# Antibody substitutions against dynein light chain

The target is dynein light chain: MAAYNKAVIKSVDLSDVMQQDAVDVAKEAVSRNVIERDIATYIKAEFDLKYSHTWHCVAGQNHGNYFTYEARHFIHFMLGHLSLLLFKAG

The starting antibody Fv, numbered sequentially along each chain, is: VH: QVQLKQSGPGLVQPSQSLSITCTVSGFSLTSYGVHWVRQSPGKGLEWLGVIYADDSKDYNTPFTSRLSINKDNSKSQVFFKMNSLQSNDTAIYYCARHPTSSGGAELYWGQGTLVTVSA VL: DILLTQSPVILSVSPGERVSFSCRASQSVLNLLHWYQQRTNGSPRLLIKYADTLVSGIPSRFSGSGSGTDFTLSINSVESEDIADYYCQQTLEWPLTFGAGTKLELK

Modelled complex:
Amino acid sequence: MAAYNKAVIKSVDLSDVMQQDAVDVAKEAVSRNVIERDIATYIKAEFDLKYSHTWHCVAGQNHGNYFTYEARHFIHFMLGHLSLLLFKAG
Amino acid sequence: QVQLKQSGPGLVQPSQSLSITCTVSGFSLTSYGVHWVRQSPGKGLEWLGVIYADDSKDYNTPFTSRLSINKDNSKSQVFFKMNSLQSNDTAIYYCARHPTSSGGAELYWGQGTLVTVSA
Amino acid sequence: DILLTQSPVILSVSPGERVSFSCRASQSVLNLLHWYQQRTNGSPRLLIKYADTLVSGIPSRFSGSGSGTDFTLSINSVESEDIADYYCQQTLEWPLTFGAGTKLELK
């Protein structure tokens, strides 16, 4: 419980309001879902609903990734032990 | 207190355009998107499209050629326009704010605008 | 498009009875499924969000359950004010879609 109370931002190109939303949505996603794929799907769907598509989300542990994203629409953060990557591309 | 109030015509002739204004209060159009849904006897509830806080828009595919959604953030107004109406476009048209899991906002619907396309 | 199939089309029950409404999705929508009530001449009103979360101000006789593809809305003791149409909606994928509805009527 306490380990999930704070997000640790690793890398970000996202407004402060959207950063807070990403953390809040991720906390809700973890509270409702156990499987990492479902957590990522939940976060992506909520951001598409609120901020337009197309968002993408990766949930898990260390992963090597390379992609191009829409400027000012990227965040990589930890929620406890979970690594979350959320970005807009499309 | 969140409210969405709708205006617009009640009777439209075939091939004419529909215009509805949705005036919102209790939230900012710079923070929330506004969705449009219609309800008809033949097709029930149909999602038509959305305008988001950043002015981006999504339209349901059958409506992309004749639907236009715009807004004025300073007036808290969303403008819905649909062209080339036919009799099967007779419906109650709603503006709505959808639920999200972030923040404290609940889903809210406007009161609806009955649009009748005369035969 | 994700198709939501509601059954039955009409529910006829006596006051005080328990009633259940079914919504089946053509593919998984996780818990991104919401239930609405619409009374005659009214706008849709959100009852249950995220499959099972009761909206503030909605009577506790309403409840929701399910995930993935099969969802249920229940009223544990129907009252006369519950006469309405009931719709499910998914928010997983665009276009957002609704079920065709179930009409609740009292005998």

All structures and binding outcomes here are computed estimates, and none has been measured.

## 1. Would VH p.Asp58Asn with VH p.Ser101Val bind better or worse than the starting design?

Neither; predicted binding is about the same. VH Asn58 keeps the hydrogen bond to target His53. In CDR-H3, Val101 trades serine's hydrogen bonds to target Glu46 for wider packing, including target Val25. Gains and losses may cancel, and the starting design remains the incumbent.

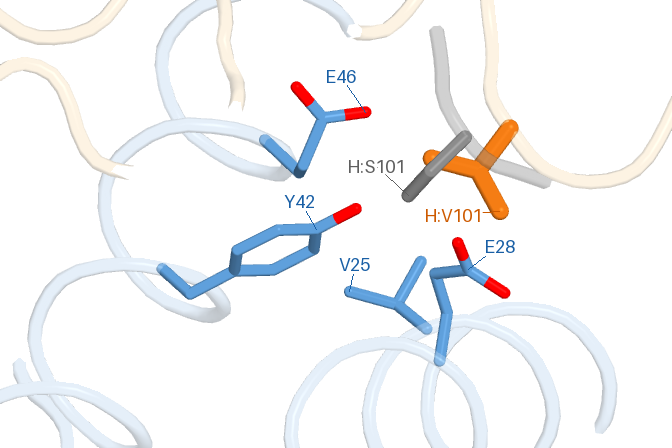
VH p.Ser101Val beside target Val25, Glu28, Tyr42 and Glu46, with the old side chain gray, the new one orange and the target blue. Each close-up shows one of several predicted models, with close polar atoms joined by dashes; only those that persist from model to model count as bonds in the text.

## 2. Do VH p.Asp58Ser and VH p.Ser101Lys represent an improvement?

No; modelled binding is neither better nor worse. VH Ser58 only brushes target His53, while VH Lys101 leaves target Glu28, Tyr42 and Glu46 and grazes Lys50. The contacts do not explain why these losses are tolerated. Neither substitution is kept.

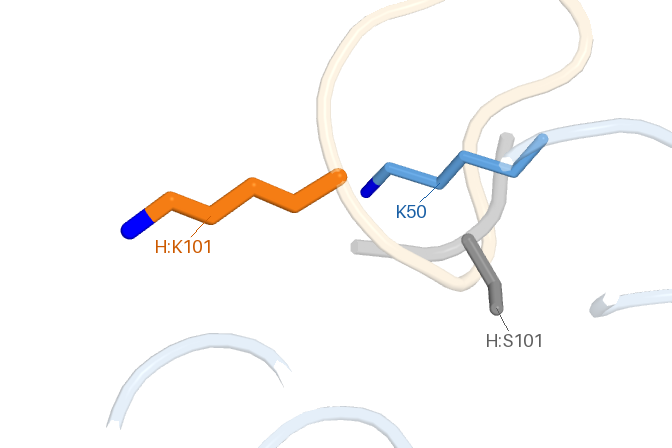
VH p.Ser101Lys near target Lys50, with the old binder overlaid on the new pose.

## 3. How does the variant with VH p.Ser31Asn and VL p.Asp52Glu compare with the incumbent?

It is predicted to bind more weakly. VH position 31 skims target Lys50 either way, but VL position 52 loses its salt bridge to target Arg32. Glutamate retains the charge, so its extra length may misplace the carboxylate.

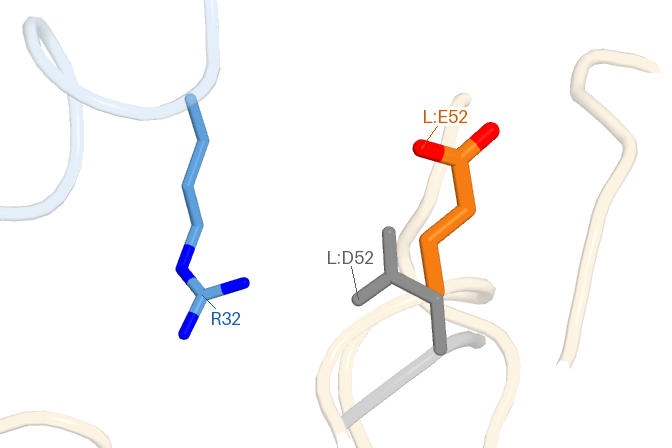
VL p.Asp52Glu and target Arg32.

## 4. Which direction does binding move with VH p.Asp58Glu and VL p.Leu30Arg?

Sharply downward, in the prediction. No reliable pose emerges, so the new contacts are unknown. In the incumbent, VH Asp58 hydrogen-bonds to target His53, and VL Leu30 rests against target Asp38 and Thr41. Either longer side chain could be responsible.

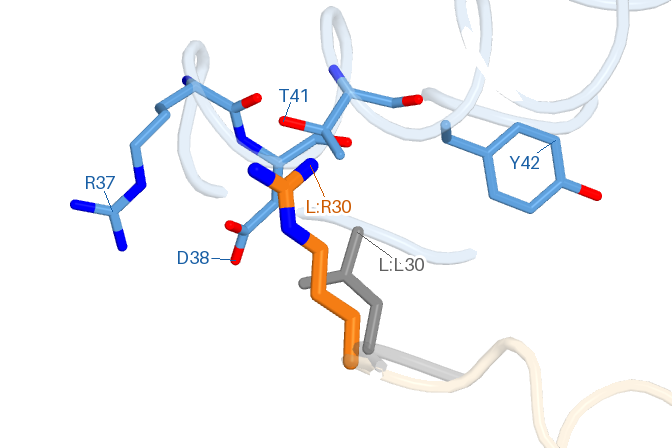
VL p.Leu30Arg laid onto the earlier pose, near target Arg37, Asp38, Thr41 and Tyr42.

## 5. Do VH p.Ser56Gln and VH p.His98Leu make a tighter or a looser binder?

Neither; computed affinity roughly matches the incumbent's. VH Gln56 preserves the hydrogen bond to target Ser52 and adds packing there, while VH Leu98 gives up only a faint touch on target Leu49. The pair is not adopted.

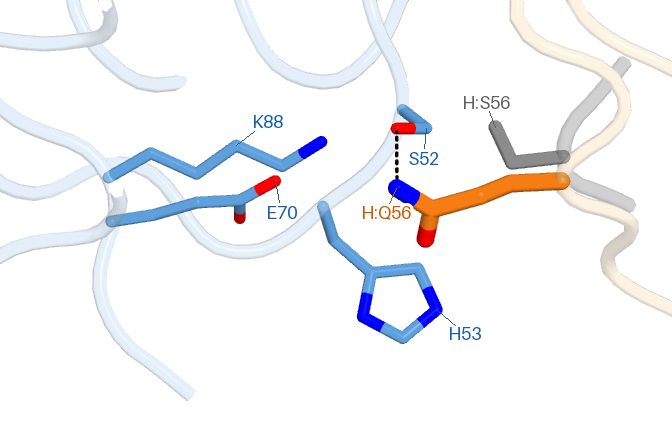
VH p.Ser56Gln with target Ser52, His53, Glu70 and Lys88.

## 6. Do VH p.Tyr52Lys and VH p.Ser101Arg improve complementarity?

No, predicted binding worsens. VH Lys52 hydrogen-bonds to the target backbone at Asp48 and Tyr51 but loses the ring's packing on target Ser52. VH Arg101 scarcely reaches target Glu46, which serine bonded to. Since lysine was tolerated at 101, losing the ring may matter more.

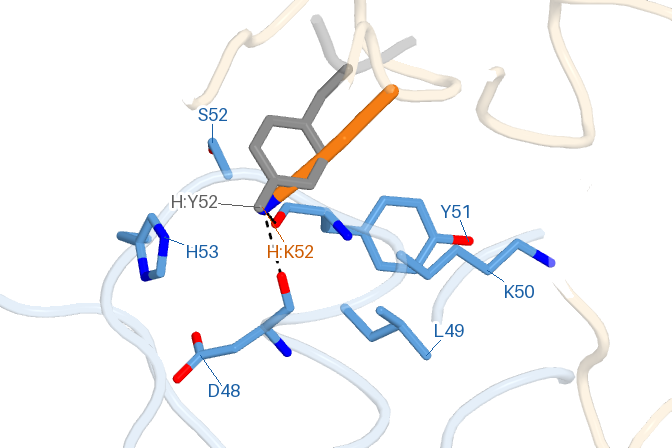
VH p.Tyr52Lys beside target residues Asp48 to His53.

## 7. Would VH p.Ser101Ala with VL p.Asn31Val bind better or worse than the incumbent?

Better, by prediction. VH Ala101 lacks serine's hydroxyl but retains the backbone hydrogen bond to target Glu46 and packs against Tyr42. VL Val31 settles against target Arg32 and Tyr42, which asparagine only grazed. Added nonpolar contact around that tyrosine plausibly helps, though neither substitution is tested alone. Both enter the new incumbent.

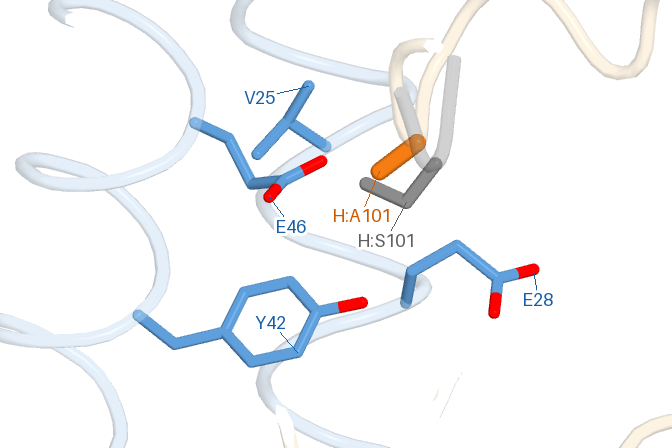
VH p.Ser101Ala with target Val25, Glu28, Tyr42 and Glu46.

## 8. Do VH p.Asp58Leu and VL p.Leu32Ile represent an improvement?

No, they bring a large predicted regression. VH Leu58 packs on target His53, which aspartate only skims in the incumbent. However, VL Ile32 loses leucine's packing on target Tyr42, as does VH Ala101. Branching closer to the backbone may fit this spot poorly.

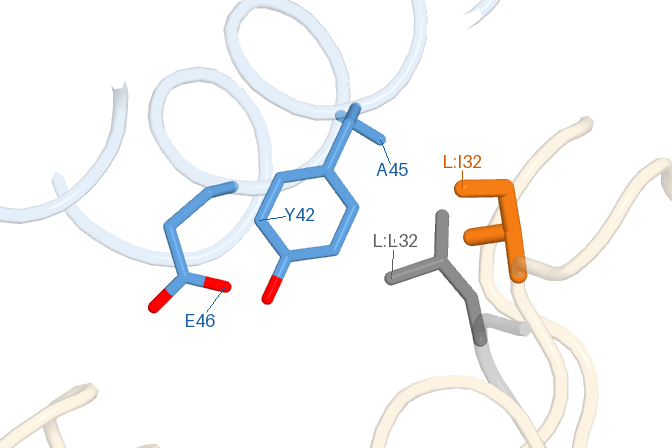
VL p.Leu32Ile near target Tyr42, Ala45 and Glu46.

## 9. How does the variant with VL p.Leu32Ala and VL p.Leu96Ile compare with the incumbent?

It is expected to bind far more weakly. VL Ala32 no longer reaches target Tyr42, and VL Ile96 only brushes target Leu49. The pose shifts, and hydrogen bonds from VH Tyr52 and Ser56 disappear. Loosening two hydrophobic contacts together probably unseats the antibody.

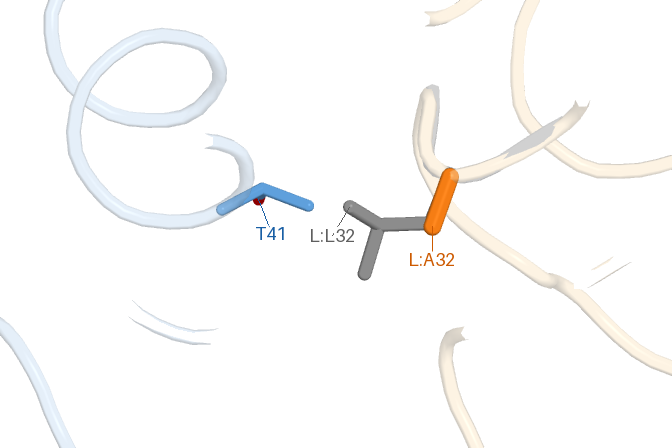
VL p.Leu32Ala near target Thr41, with the old binder overlaid on the new pose.

## 10. Which direction does binding move with VL p.Leu32Phe and VL p.Leu92Tyr?

Downward, as modelled. VL Phe32 extends its packing from target Tyr42 to Ala45 and Glu46, and VL Tyr92 presses on target Thr41 and Ala45, which leucine hardly met. Yet VL Leu30 loses target Asp38, and VH Tyr52 loses its bond to the target backbone. The added bulk may displace neighbouring contacts.

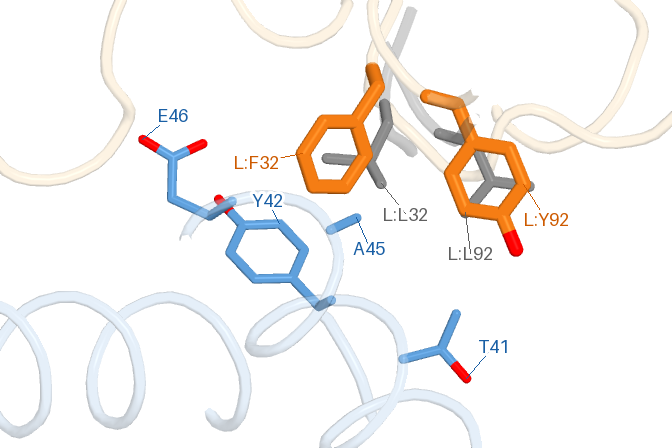
VL p.Leu32Phe and VL p.Leu92Tyr with target Thr41, Tyr42, Ala45 and Glu46.

## 11. Do VL p.Leu30Phe and VL p.Thr53Pro make a tighter or a looser binder?

Much looser, the prediction says. VL Phe30 holds target Thr41 but loses Asp38. VL Pro53 lies against target Arg32 without threonine's hydrogen bond, having no hydroxyl. Several VH contacts also rearrange, suggesting that the disturbance spreads across the interface.

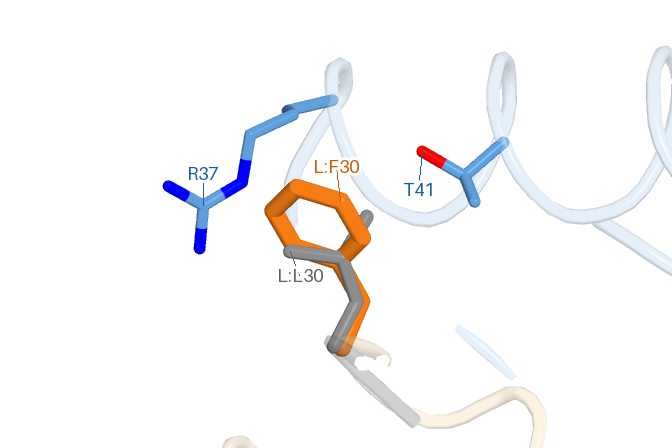
VL p.Leu30Phe near target Arg37 and Thr41, with the old binder overlaid on the new pose.

## 12. Do VH p.Pro99Leu and VL p.Leu30His improve complementarity?

No, computed binding worsens greatly. VL His30 also keeps target Thr41 and loses Asp38. VH position 99 loses its slight touch on target Leu49, and nearby VH Ala101 lets go of target Tyr42 and Glu46. Proline may have been holding CDR-H3 in shape.

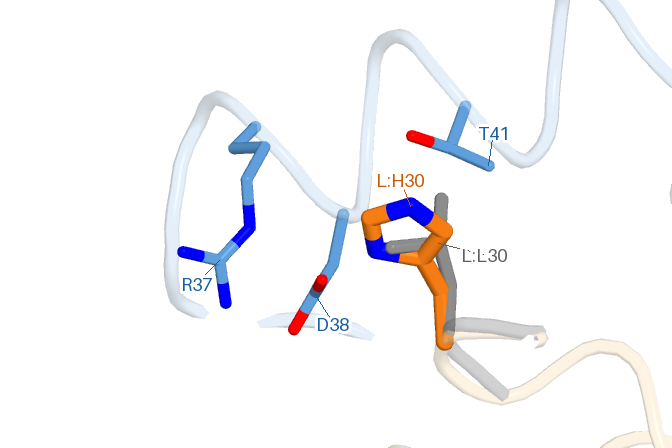
VL p.Leu30His near target Arg37, Asp38 and Thr41, with the old binder overlaid on the new pose.

## 13. Would VH p.Tyr52Phe with VH p.Gly103Lys bind better or worse than the incumbent?

Better, according to the prediction. VH Phe52 gives up the hydrogen bond to the backbone of target Asp48 but still packs on Lys50, Tyr51 and Ser52, so the hydroxyl appears dispensable. VH Lys103 only grazes target Asp24, where glycine made no steady contact. Meanwhile VH Asp54 gains a hydrogen bond to target Ser52 and a salt bridge to Lys88. The benefit may be indirect, and both substitutions join the incumbent.

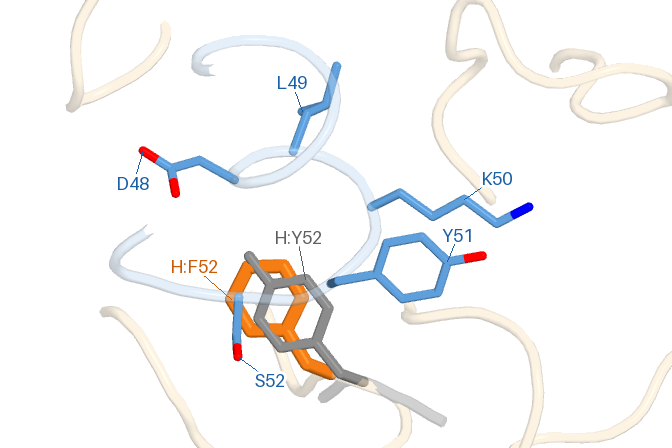
VH p.Tyr52Phe beside target residues Asp48 to Ser52.

## 14. Do VH p.Ser56Asn and VL p.Leu92Tyr represent an improvement?

No, a regression is predicted. VH Asn56 maintains the hydrogen bond to target Ser52, and VL Tyr92 firms up contact with target Thr41. These contacts leave the decline unexplained, although both variants carrying Tyr92 fare worse.

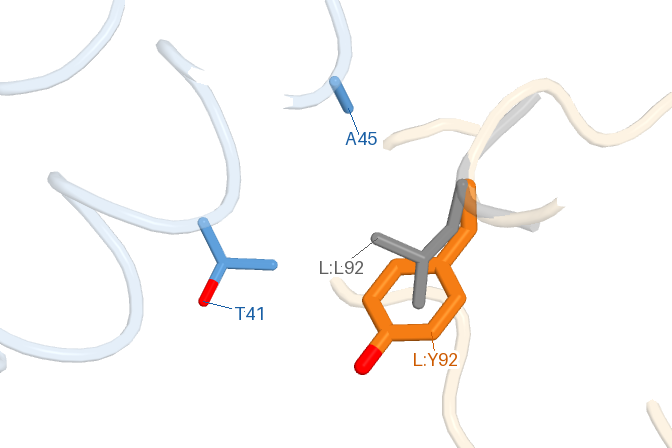
VL p.Leu92Tyr with target Thr41 and Ala45.

## 15. How does the variant with VH p.Asp58Thr and VH p.Ser102Ile compare with the incumbent?

Its modelled binding is weaker. VH Thr58 packs on target His53 without aspartate's hydrogen bond. VH Ile102 packs on target Asp21, Val25 and Lys50, which serine only skimmed, but VH His98 and Thr100 lose packing on target Leu49 and Lys50, respectively. The larger side chain may nudge CDR-H3 aside.

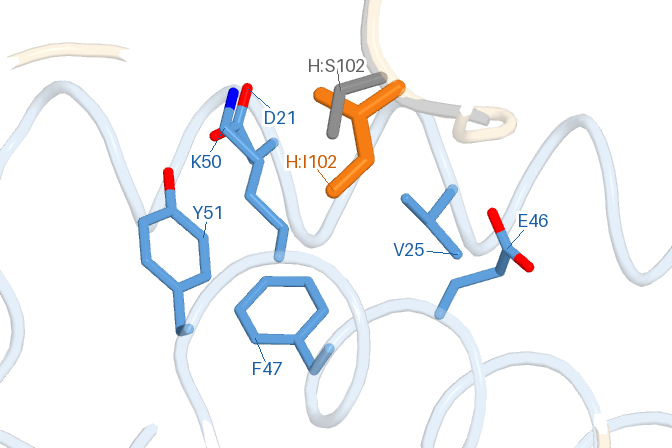
VH p.Ser102Ile among target Asp21, Val25, Glu46, Phe47, Lys50 and Tyr51.

## 16. Which direction does binding move with VL p.Thr53Glu and VL p.Trp94Asn?

The prediction moves downward. VL Glu53 turns the hydrogen bond with target Arg32 into a salt bridge but approaches the like-charged target Glu28. VL Asn94 abandons tryptophan's packing on target Leu49 and His53. Repulsion and lost hydrophobic contact could each outweigh the new bridge.

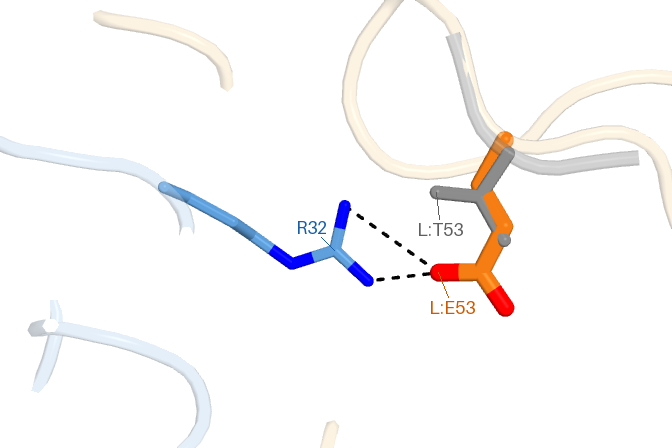
VL p.Thr53Glu and target Arg32.

## 17. Do VL p.Leu30Val and VL p.Thr53Tyr make a tighter or a looser binder?

Far looser, as computed. VL Val30 still packs on target Asp38 and Thr41, while VL Tyr53 replaces the hydrogen bond to target Arg32 with packing. That lost bond is a plausible cause, though the shorter valine may contribute.

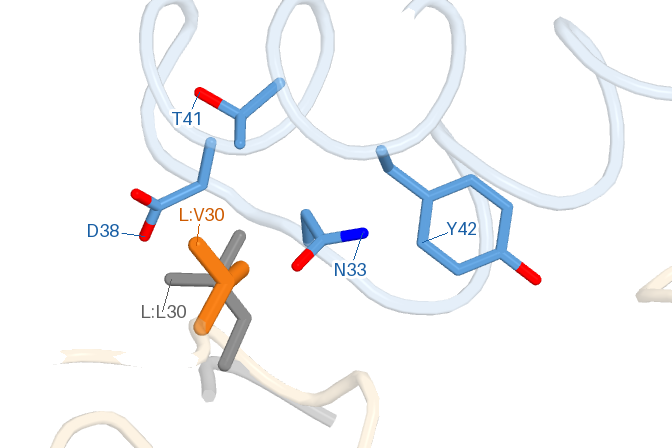
VL p.Leu30Val with target Asn33, Asp38, Thr41 and Tyr42.

## What does this target want from a binder?

The best design comes from trial 13 and carries VH p.Tyr52Phe, VH p.Ser101Ala, VH p.Gly103Lys and VL p.Asn31Val. It is predicted to bind far better than the start, with a confidently modelled interface.

Its sequence is: VH: QVQLKQSGPGLVQPSQSLSITCTVSGFSLTSYGVHWVRQSPGKGLEWLGVIFADDSKDYNTPFTSRLSINKDNSKSQVFFKMNSLQSNDTAIYYCARHPTASKGAELYWGQGTLVTVSA VL: DILLTQSPVILSVSPGERVSFSCRASQSVLVLLHWYQQRTNGSPRLLIKYADTLVSGIPSRFSGSGSGTDFTLSINSVESEDIADYYCQQTLEWPLTFGAGTKLELK

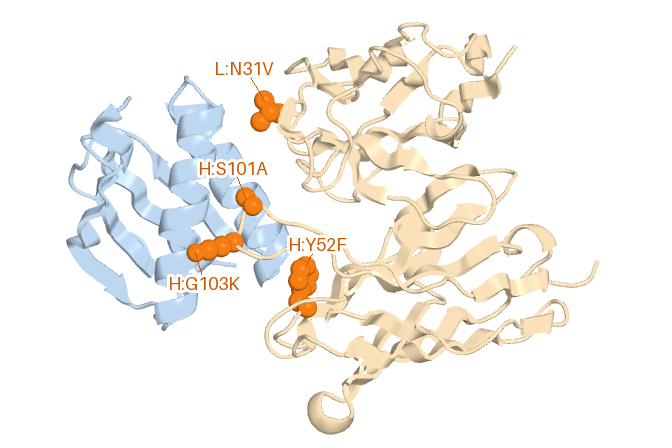
The final complex, with the target pale blue, the binder pale orange and the changed side chains as orange spheres.

Because substitutions come in pairs, preferences at single positions are inferences. The predictions favor modest nonpolar side chains along the target helix bearing Asp38, Thr41 and Tyr42: VL Leu30, Val31 and Leu32, with VH Ala101 opposite. They also favor hydrophobic cover for target Leu49 from VL Trp94 and Leu96, and an aromatic ring at VH 52 against target Lys50 to Ser52.

Polar contacts complete the modelled interface. VL Asp52 and Thr53 engage target Arg32, VL Tyr50 bonds to target Glu46, and VH Asp54, Ser56 and Asp58 meet target Lys88, Ser52 and His53.

The predictions disfavor replacing VL Leu30, Leu32 or Thr53, lengthening VL Asp52, removing VH Pro99, and adding bulk at VL 92 or VH 102. Extra contact at one position often comes with lost contacts at its neighbours.